Client: The target is an S100/CaBP-9k-type calcium binding subdomain domain-containing protein from Actinopterygii.

Target sequence: MASPGRTELENAIVMLVTEFHDAAKTNTATMQSNEFKSLVSKQLSTLVKESDDQKIVAELMTKMKVKDQENITFGEFWVLVQLLATQVYSEKTEDCKCKLL

Starting antibody Fv, numbered sequentially along its heavy (H:) and light (L:) chains: VH: QVQLVQSGAEVKKPGASVKVSCKAFGYGFLFSRFHWVRQAPGQGLEWVGWINTLFGRTRYAQKFQGRVTMTRDTSISTAYMELSRLRSDDTAVYYCARATFDEPTAMDSWGQGTMVTVSS VL: DIQMTQSPSSVSASVGDRVTIACQASQYISNDLNWYQQRPGKAPQLLIYKASTLQSGVPSRFSGSGSGTDFTLTINSLQPEDFATYYCQQSRSSPYTFGGGTKLEIK

In silico complex, binder last:
């Protein structure tokens, strides 16, 4: 259900929220650790290699400072998004001739 | 705080391949880049490439493109560099070095080096 | 590729001396420059990153300066453990090239 008139950046923001909510099938506001593992392995598999590895998922949750594995919040998920985006940005600017001026 | 221990010296013939390992002890393997840097006897430092241990994504110096493969195994906190079609001028000490995501090009911890000798 | 030129290639100095090592990039690299120390038979160690920020545990007698294309490592009051080879490295774009090194020897 795309909203006519949203910009590409606005659609990207809505998609991030939508993917979190769609993954949170058991609770309406939060993810469980198994749902988070599924989200990472299905939706982030090209960024997080071997993402179905339980050790990688556990280390991600530790980095996100998840307080309760059965109630992963959007704010905790956002820490992961920030980490990933920052690294994608770093790699892109280090290789690209279009380096930011 | 992180300690990097590399595999032992290797002697190879031209045309062979070598795979050097770099095991990390302590914190900082997954959220980091592992760089590989080599030093021919009596020479300076030459950057080979890096692997982002979270993404598994790599970047290689053009000189090594097509001959080098960098991988990692997060379950044992180990990075690898494999160099194929070895030539005598690949004889060097090969270092692994860690950089954190905060400063991904500042190599703040180094392995002890692995001597690779390529001779007929 | 960005070429990194170090000068001098070697320098002789005495304990207590002040030594300056230059590094020049072939194109603009802002402050994206690291300095490493390599003692004989040892792996390199990071001294300075971002041209002037000392790595944790590095003595304050080491300092870095410069931006753009011209950079300097300064060692005030040399100590016996400072006799080593020093390398600059640009960190702005891949490949992250090193300078040719400067060997600091006891006079």
């Amino acid at each position: 259900m795309a909203s006519p008139g949203r910009t590409e950046l606005e659609n990207a923001i809505v998609m991030l929220v939508t993917e979190f909510h769609d993954a949170a099938k058991t609770n309406t506001a939060t993810m469980q650790s198994n749902e988070f593992k599924s989200l990472v392995s299905k939706q982030l598999s090209t960024l997080v290699k071997e993402s179905d590895d339980q050790k990688i998922v556990a280390e991600l949750m530790t980095k996100m400072k998840v307080k309760d594995q059965e109630n992963i919040t959007f704010g905790e998920f956002w820490v992961l998004v920030q980490l990933l985006a920052t690294q994608v940005y770093s790699e892109k600017t280090e290789d690209c001739k279009c380096k930011l001026l | 705080q992180v300690q990097l221990v590399q595999s032992g010296a290797e002697v190879k013939k031209p045309g062979a391949s070598v795979k050097v390992s770099c095991k990390a002890f302590g914190y900082g393997f997954l959220f980091s880049r592992f760089h590989w840097v080599r030093q021919a006897p009596g020479q300076g430092l030459e950057w080979v490439g890096w692997i982002n241990t979270l993404f598994g994504r790599t970047r290689y110096a053009q000189k090594f493109q097509g001959r080098v493969t960098m991988t990692r195994d997060t379950s044992i906190s180990t990075a690898y560099m494999e160099l194929s079609r070895l030539r005598s001028d690949d004889t060097a000490v090969y270092y692994c070095a860690r950089a954190t995501f905060d400063e991904p090009t500042a190599m703040d911890s180094w392995g002890q080096g692995t001597m690779v000798t390529v001779s007929s | 590729d960005i070429q990194m030129t170090q000068s001098p290639s070697s320098v002789s100095a005495s304990v207590g001396d002040r030594v300056t090592i230059a590094c020049q990039a072939s194109q603009y690299i802002s402050n994206d420059l690291n300095w490493y120390q390599q003692r004989p038979g040892k792996a390199p160690q990071l001294l300075i990153y971002k041209a002037s920020t000392l790595q944790s545990g590095v003595p304050s007698r080491f300092s870095g300066s410069g931006s753009g294309t011209d950079f300097t490592l300064t060692i005030n009051s040399l100590q016996p453990e400072d006799f080593a080879t020093y390398y600059c490295q640009q960190s702005r774009s891949s490949p992250y090239t090193f300078g040719g090194g400067t060997k600091l020897e006891i006079k």

Consultant: All structures and changes in binding here are computed, not measured.

Client: Are H:G28S, L:T53S and L:Y96R likely to reinforce the interaction? Of the old residues, only L:Tyr96 makes steady contact, packing against and hydrogen-bonding to target Glu94.

Consultant: Yes, it is likely reinforced, and this mutant becomes the current lead. L:Arg96 forms a salt bridge with Glu94, and H:Ser28 grazes target Glu59. The charge pairing plausibly helps, though three substitutions arrive together.

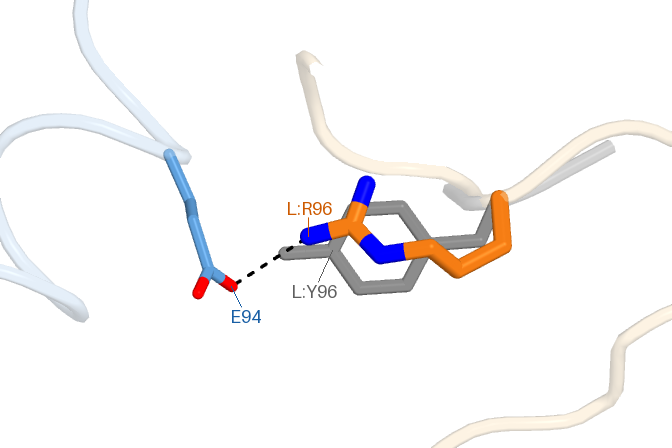
L:Y96R beside target Glu94, with the old side chain gray, the new one orange and the target blue. These views use one predicted model apiece and draw its polar contacts as dashes; some don't hold up in repeat predictions, and the text doesn't count them.

Client: Could you check whether H:F34I, H:R57T, H:D102E and L:D32Y give the target a stronger partner? Only H:Arg57 engages it beforehand, pairing with target Glu91.

Consultant: Yes, a stronger partner is predicted, and all four carry forward. H:Thr57 hydrogen-bonds to Glu91, while the longer H:Glu102 reaches target Lys63, a salt bridge that may contribute. H:Trp50 and H:Asn52 gain contacts with target Glu94 and Gln87, respectively.

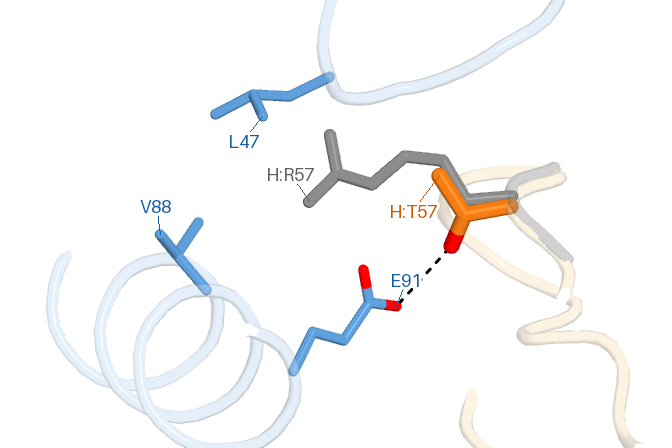
H:R57T with target Leu47, Val88 and Glu91.

Client: Do H:P104I, L:R92K and L:S93K strengthen binding? The old residues only brush the target, around Ser90, Glu94 and Cys98.

Consultant: No, predicted binding stays about the same, so the current lead stands. L:Lys93 bonds to target Thr93's backbone and rests against Glu94, perhaps offset by losing those added H:Trp50 and H:Asn52 contacts.

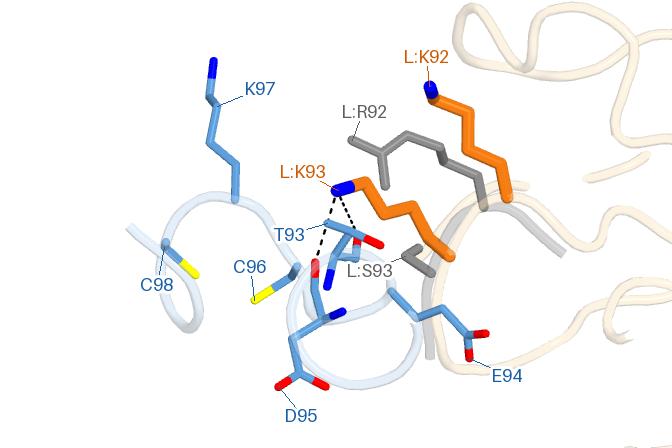
L:S93K and L:R92K beside target Thr93 through Cys98.

Client: True or false: H:F55N, H:F101N, L:Q27Y and L:R92Y would boost affinity. H:Phe55 nestles among target Leu47, Leu84, Gln87, Val88 and Glu91, and H:Phe101 against Leu83 and Gln87. The light-chain pair makes little or no contact.

Consultant: False; predicted affinity drops sharply. H:Asn55 retains only target Leu47 and Glu91, and H:Asn101 merely skims the surface. Lost aromatic packing probably outweighs L:Tyr92's new contacts along the target's tail.

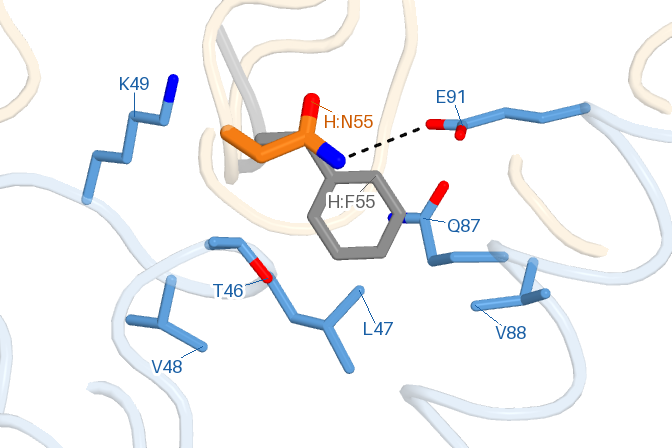
H:F55N with target Leu47, Gln87, Val88 and Glu91.

Client: Tell me what H:F31E, H:R33Y, L:Q27E and L:R96K do to affinity. H:Phe31 lies against target Glu59, Leu60, Lys63 and Leu83. Both arginines pair with target Glu94, and H:Arg33 also bonds to Ser90.

Consultant: They lower predicted affinity greatly, leaving no reliable bound structure. Putting a charge in a partly hydrophobic site and removing H:Arg33's salt bridge are both plausible causes.

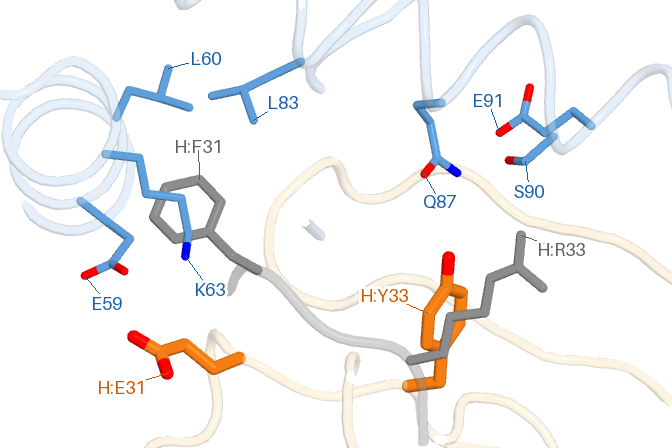
H:F31E and H:R33Y with target Glu59, Leu60, Leu83 and Ser90.

Client: Is the interaction likely to be reinforced by H:L30D, H:R33H, H:L54G and L:S93D? The old residues meet target Glu59, Ser90 and Glu94, Lys49's backbone, and, faintly, Glu94, respectively.

Consultant: No, likely badly undermined, and the binder cannot be placed with confidence. The new aspartates may repel target glutamates, while mostly neutral histidine is a poor substitute for arginine.

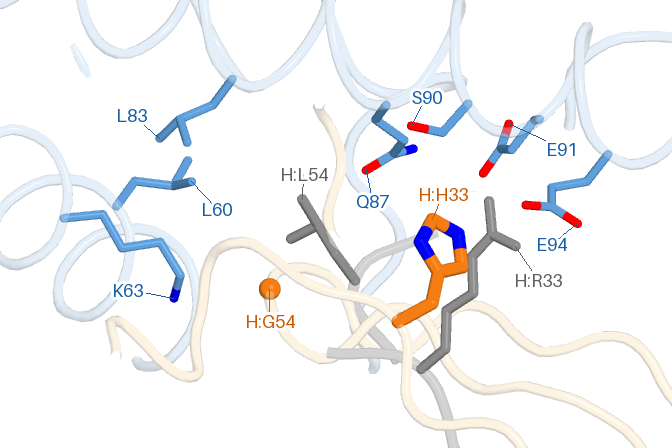
H:R33H and H:L54G with target Leu60, Ser90, Glu91 and Glu94.

Client: Would H:S28L, H:T57R and L:S53T make a stronger partner? H:Ser28 hydrogen-bonds to target Glu59 and H:Thr57 to Glu91; L:Ser53 has no lasting contact.

Consultant: No, a weaker one is expected. H:Leu28 leans on target Thr62 and Lys63, and H:Arg57 regains its salt bridge. However, H:Trp50 loses packing with target Glu94 and H:Asn52 its Gln87 bond, so the larger side chains may disturb the fit.

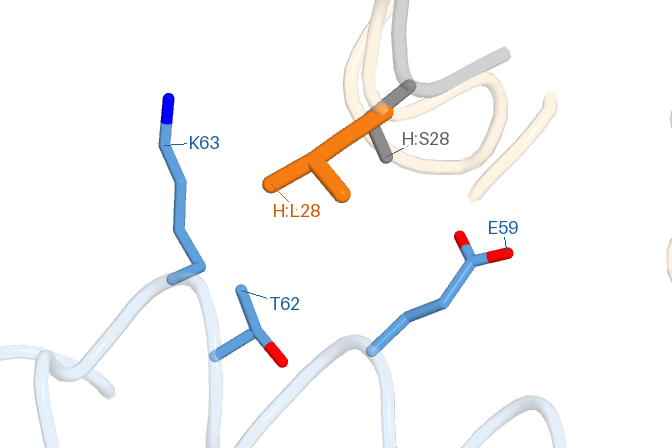
H:S28L with target Glu59, Thr62 and Lys63.

Client: Does binding strengthen if H:S28L and H:T57R replace those same hydrogen-bonding residues alongside H:T53P and L:Y32D, at noncontacting positions?

Consultant: No, modelled binding gets weaker. H:Arg57 again pairs with target Glu91 and new backbone bonds reach Glu59, but H:Phe31 loses target Leu83 and H:Asn52 loses Gln87. That suggests a less favorable seating.

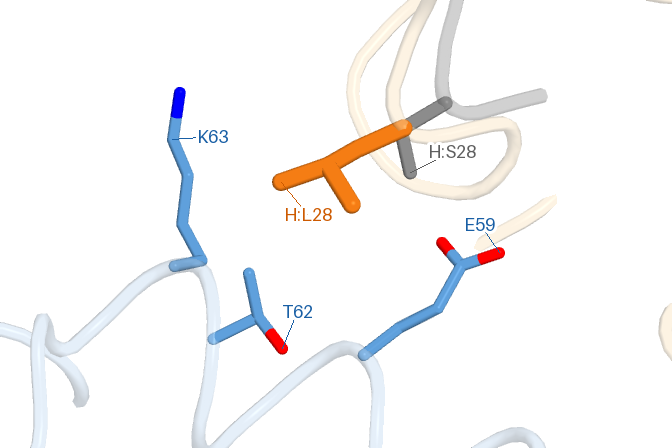
H:S28L beside target Glu59, Thr62 and Lys63.

Client: True or false: H:T53P, H:E103R, H:T105H and L:S91G would boost affinity. None of the old residues steadily touches the target.

Consultant: True, predicted affinity goes up, making this the current lead. The new residues make no steady contact either, and H:Asn52 loses target Gln87, so contacts do not explain the gain. Loop shape or overall charge might.

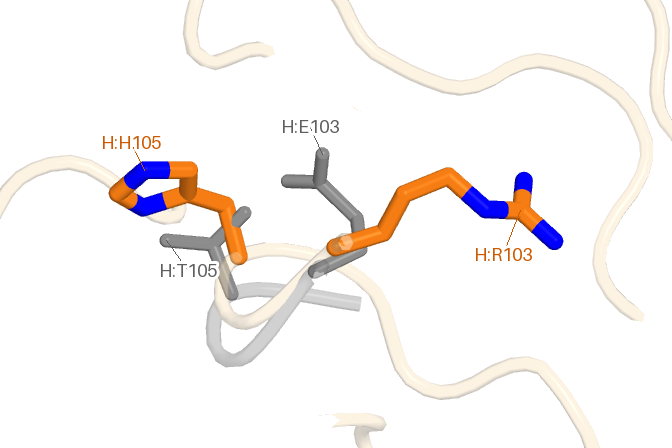
H:T105H and H:E103R, with no target residue near enough to draw.

Client: What do H:L30E, H:N52Q, L:R92E and L:S93A do to affinity? H:Leu30 rests on target Glu59, H:Asn52 bonds to Glu91, and the light-chain pair grazes Glu94.

Consultant: They lower it steeply in the prediction, with no trustworthy pose. Acids placed near target Glu59 and Glu94 could be repelled, and glutamine may be too long for the Glu91 bond.

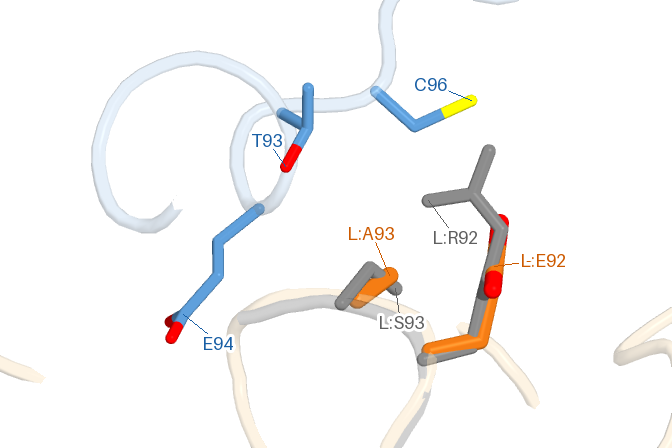
L:R92E and L:S93A, overlaid on the earlier pose, with target Thr93, Glu94 and Cys96.

Client: Are H:S28D, H:F31L, H:R33Y and H:L54F likely to reinforce the interaction? H:Ser28 now grazes target Glu59, H:Phe31 covers the Leu60 patch, H:Arg33 holds Ser90 and Glu94, and H:Leu54 bonds to Lys49 backbone to backbone.

Consultant: No, it is likely severely undermined, and the new contacts are uncertain. Losing H:Arg33's charge is again a suspect, as is reshaping the hydrophobic side chains.

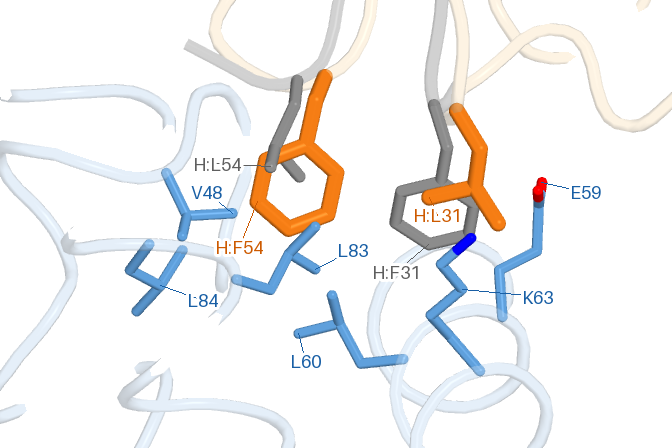
H:L54F and H:F31L, overlaid on the earlier pose, with target Val48, Leu60, Leu83 and Leu84.

Client: Could you check whether H:N52T, H:F55M, L:S93G and L:R96Y make a stronger partner? H:Asn52 bonds to target Glu91, H:Phe55 covers the Leu84 patch, L:Ser93 brushes Glu94 and L:Arg96 pairs with it.

Consultant: No, a far weaker one is predicted, without a dependable structure. Giving up both an aromatic ring and a salt bridge may be responsible.

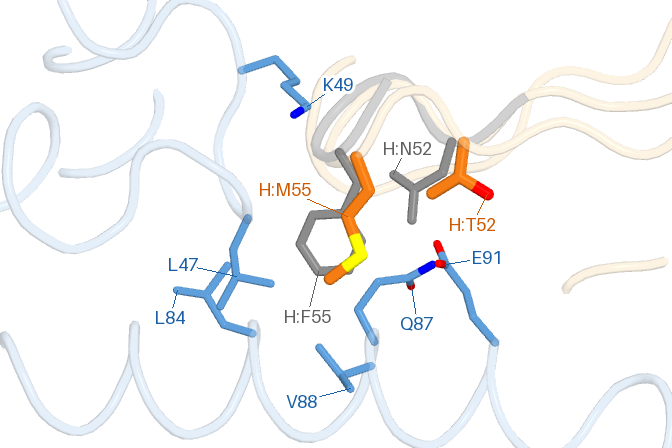
H:F55M and H:N52T with target Leu47, Leu84, Val88 and Glu91.

Client: Do H:L30I, H:G56L and L:Q27Y strengthen binding? H:Leu30 contacts target Glu59, H:Gly56 skims Lys49, and L:Gln27 has no steady partner.

Consultant: No, computed binding stays about level, and the current lead remains. H:Ile30 adds target Ile56, H:Leu56 presses on Lys49, and L:Tyr27 reaches Cys96 and Cys98. Losses elsewhere, including H:Phe101's contact with target Leu83, may cancel these gains.

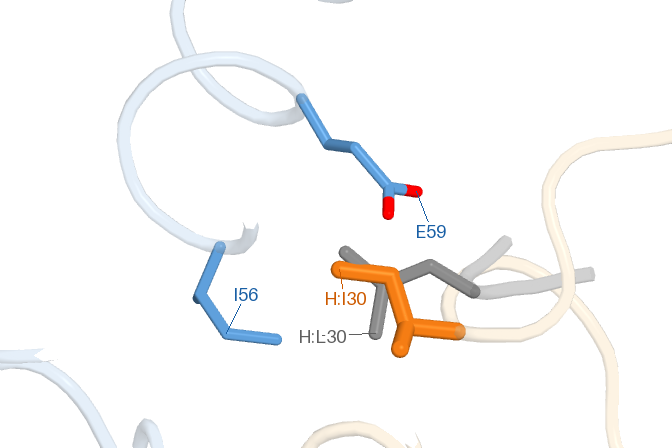
H:L30I with target Ile56 and Glu59.

Client: True or false: H:R33H, H:F55Q, H:R59Y and H:F101N would boost affinity. The arginines pair with target Glu94 and Asp95, and the phenylalanines cover the surface around Leu83 and Leu84.

Consultant: False; expected affinity falls a long way, and no convincing complex emerges. Removing salt bridges and hydrophobic packing together probably leaves too little to anchor the binder.

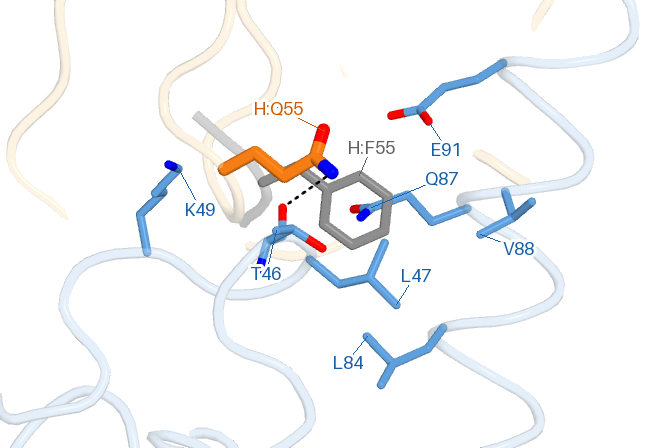
H:F55Q with target Leu47, Leu84, Gln87 and Val88.

Client: Tell me what H:R33N, H:F55L, L:R92F and L:R96K do to affinity. H:Arg33 and L:Arg96 pair with target Glu94, L:Arg92 grazes it, and H:Phe55 covers the Leu84 patch.

Consultant: They lower predicted affinity greatly. L:Lys96 keeps its salt bridge and L:Phe92 gains target Lys97, but H:Asn33 loses contact and H:Leu55 retains only target Leu47 and Gln87. Those heavy-chain losses probably dominate.

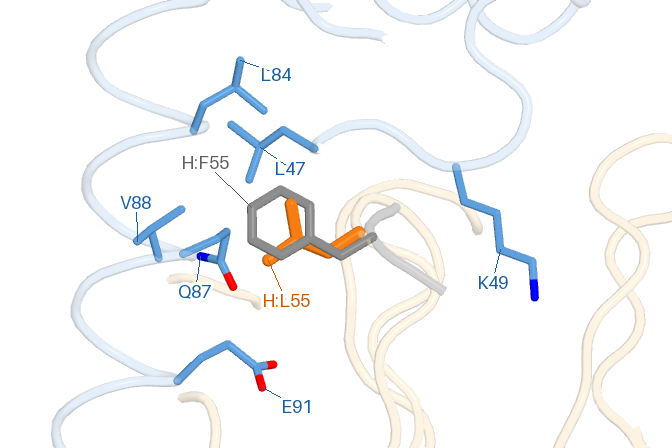
H:F55L with target Leu47, Leu84, Gln87 and Val88.

Client: Are H:F55L, H:T57R and L:S93G likely to reinforce the interaction? They replace that same ring, a hydrogen bond to target Glu91 and a faint Glu94 contact.

Consultant: No, it is likely undermined. H:Leu55 packs only against target Gln87, and H:Arg57 pairs with Glu91 while H:Asn52 loses it. Leucine seems too small for this patch, though the arginine may share the blame.

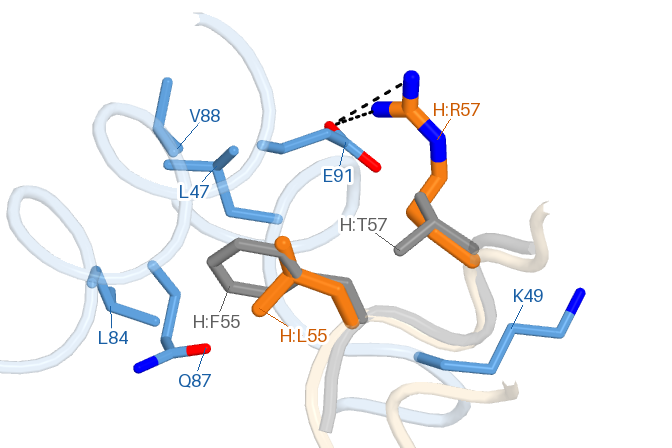
H:F55L and H:T57R with target Leu84, Gln87 and Glu91.

Client: Would H:L30A, H:L54F and H:T57R give a stronger partner? The old residues contact target Glu59, Lys49's backbone and Glu91, respectively.

Consultant: No, a much weaker one is predicted, with its placement unresolved. Alanine may sacrifice packing, while two bulkier residues could crowd the loop carrying H:Phe55.

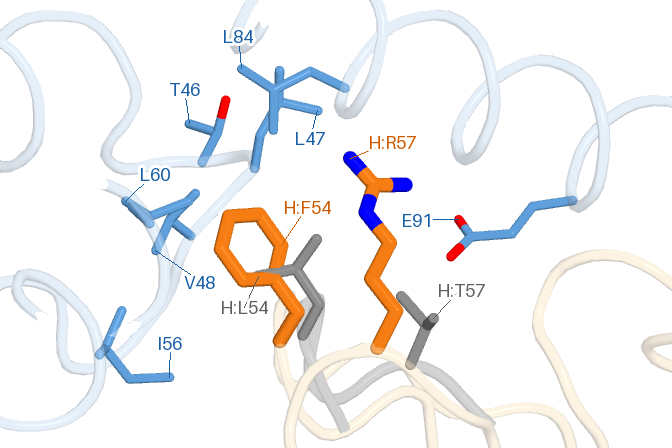
H:L54F and H:T57R with target Val48, Ile56, Leu84 and Glu91.

Client: Do H:F55L, H:T57R, H:D108N and L:S93G strengthen binding? H:Asp108 has no steady contact; the others meet the target's Leu84 patch, Glu91 and, lightly, Glu94.

Consultant: No, predicted binding gets weaker, as it does without H:D108N. H:Leu55 again keeps only target Gln87, and H:Arg57 merely rests against Glu91. Reduced packing remains a likely cause.

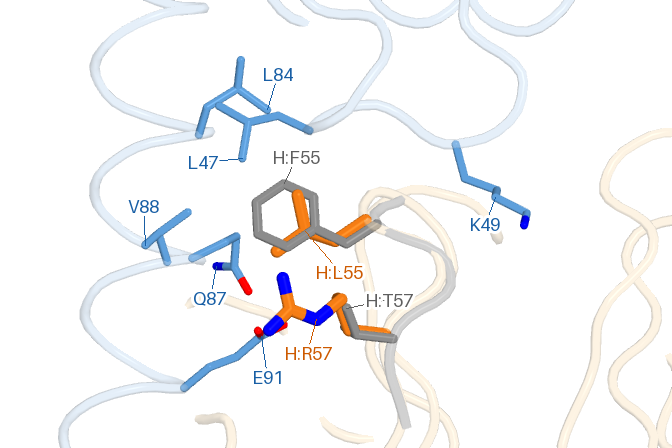
H:F55L and H:T57R with target Leu47, Gln87, Val88 and Glu91.

Client: Which design comes out best overall?

Consultant: The current lead, predicted to bind far better than the start, with a confidently modelled interface. It carries H:G28S, H:F34I, H:T53P, H:R57T, H:D102E, H:E103R, H:T105H, L:D32Y, L:T53S, L:S91G and L:Y96R.

Its sequence: VH: QVQLVQSGAEVKKPGASVKVSCKAFGYSFLFSRIHWVRQAPGQGLEWVGWINPLFGTTRYAQKFQGRVTMTRDTSISTAYMELSRLRSDDTAVYYCARATFERPHAMDSWGQGTMVTVSS VL: DIQMTQSPSSVSASVGDRVTIACQASQYISNYLNWYQQRPGKAPQLLIYKASSLQSGVPSRFSGSGSGTDFTLTINSLQPEDFATYYCQQGRSSPRTFGGGTKLEIK

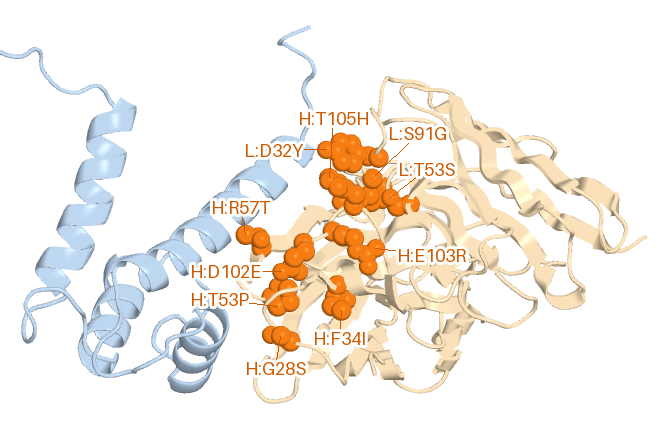
The final complex, with the target pale blue, the binder pale orange and side chains differing from the start as orange spheres.

Client: What does this target want from a binder?

Consultant: The predictions favor aromatic rings on its hydrophobic surface: H:Phe31 and H:Phe101 around target Leu83, and H:Phe55 across Leu47, Leu84 and Val88. They also favor complementary charges, with H:Arg33 and L:Arg96 at target Glu94, H:Arg59 at Asp95, and H:Glu102 at Lys63. Target Glu91 seems better served by small hydrogen-bond donors, H:Asn52 and H:Thr57, than by H:Arg57.

They disfavor replacing H:Arg33, H:Leu54 or those phenylalanines, or swapping H:Leu30 for an acid beside target Glu59. Extra contacts with the target's tail bring no evident net gain. Because substitutions come in groups, each of these preferences remains an inference.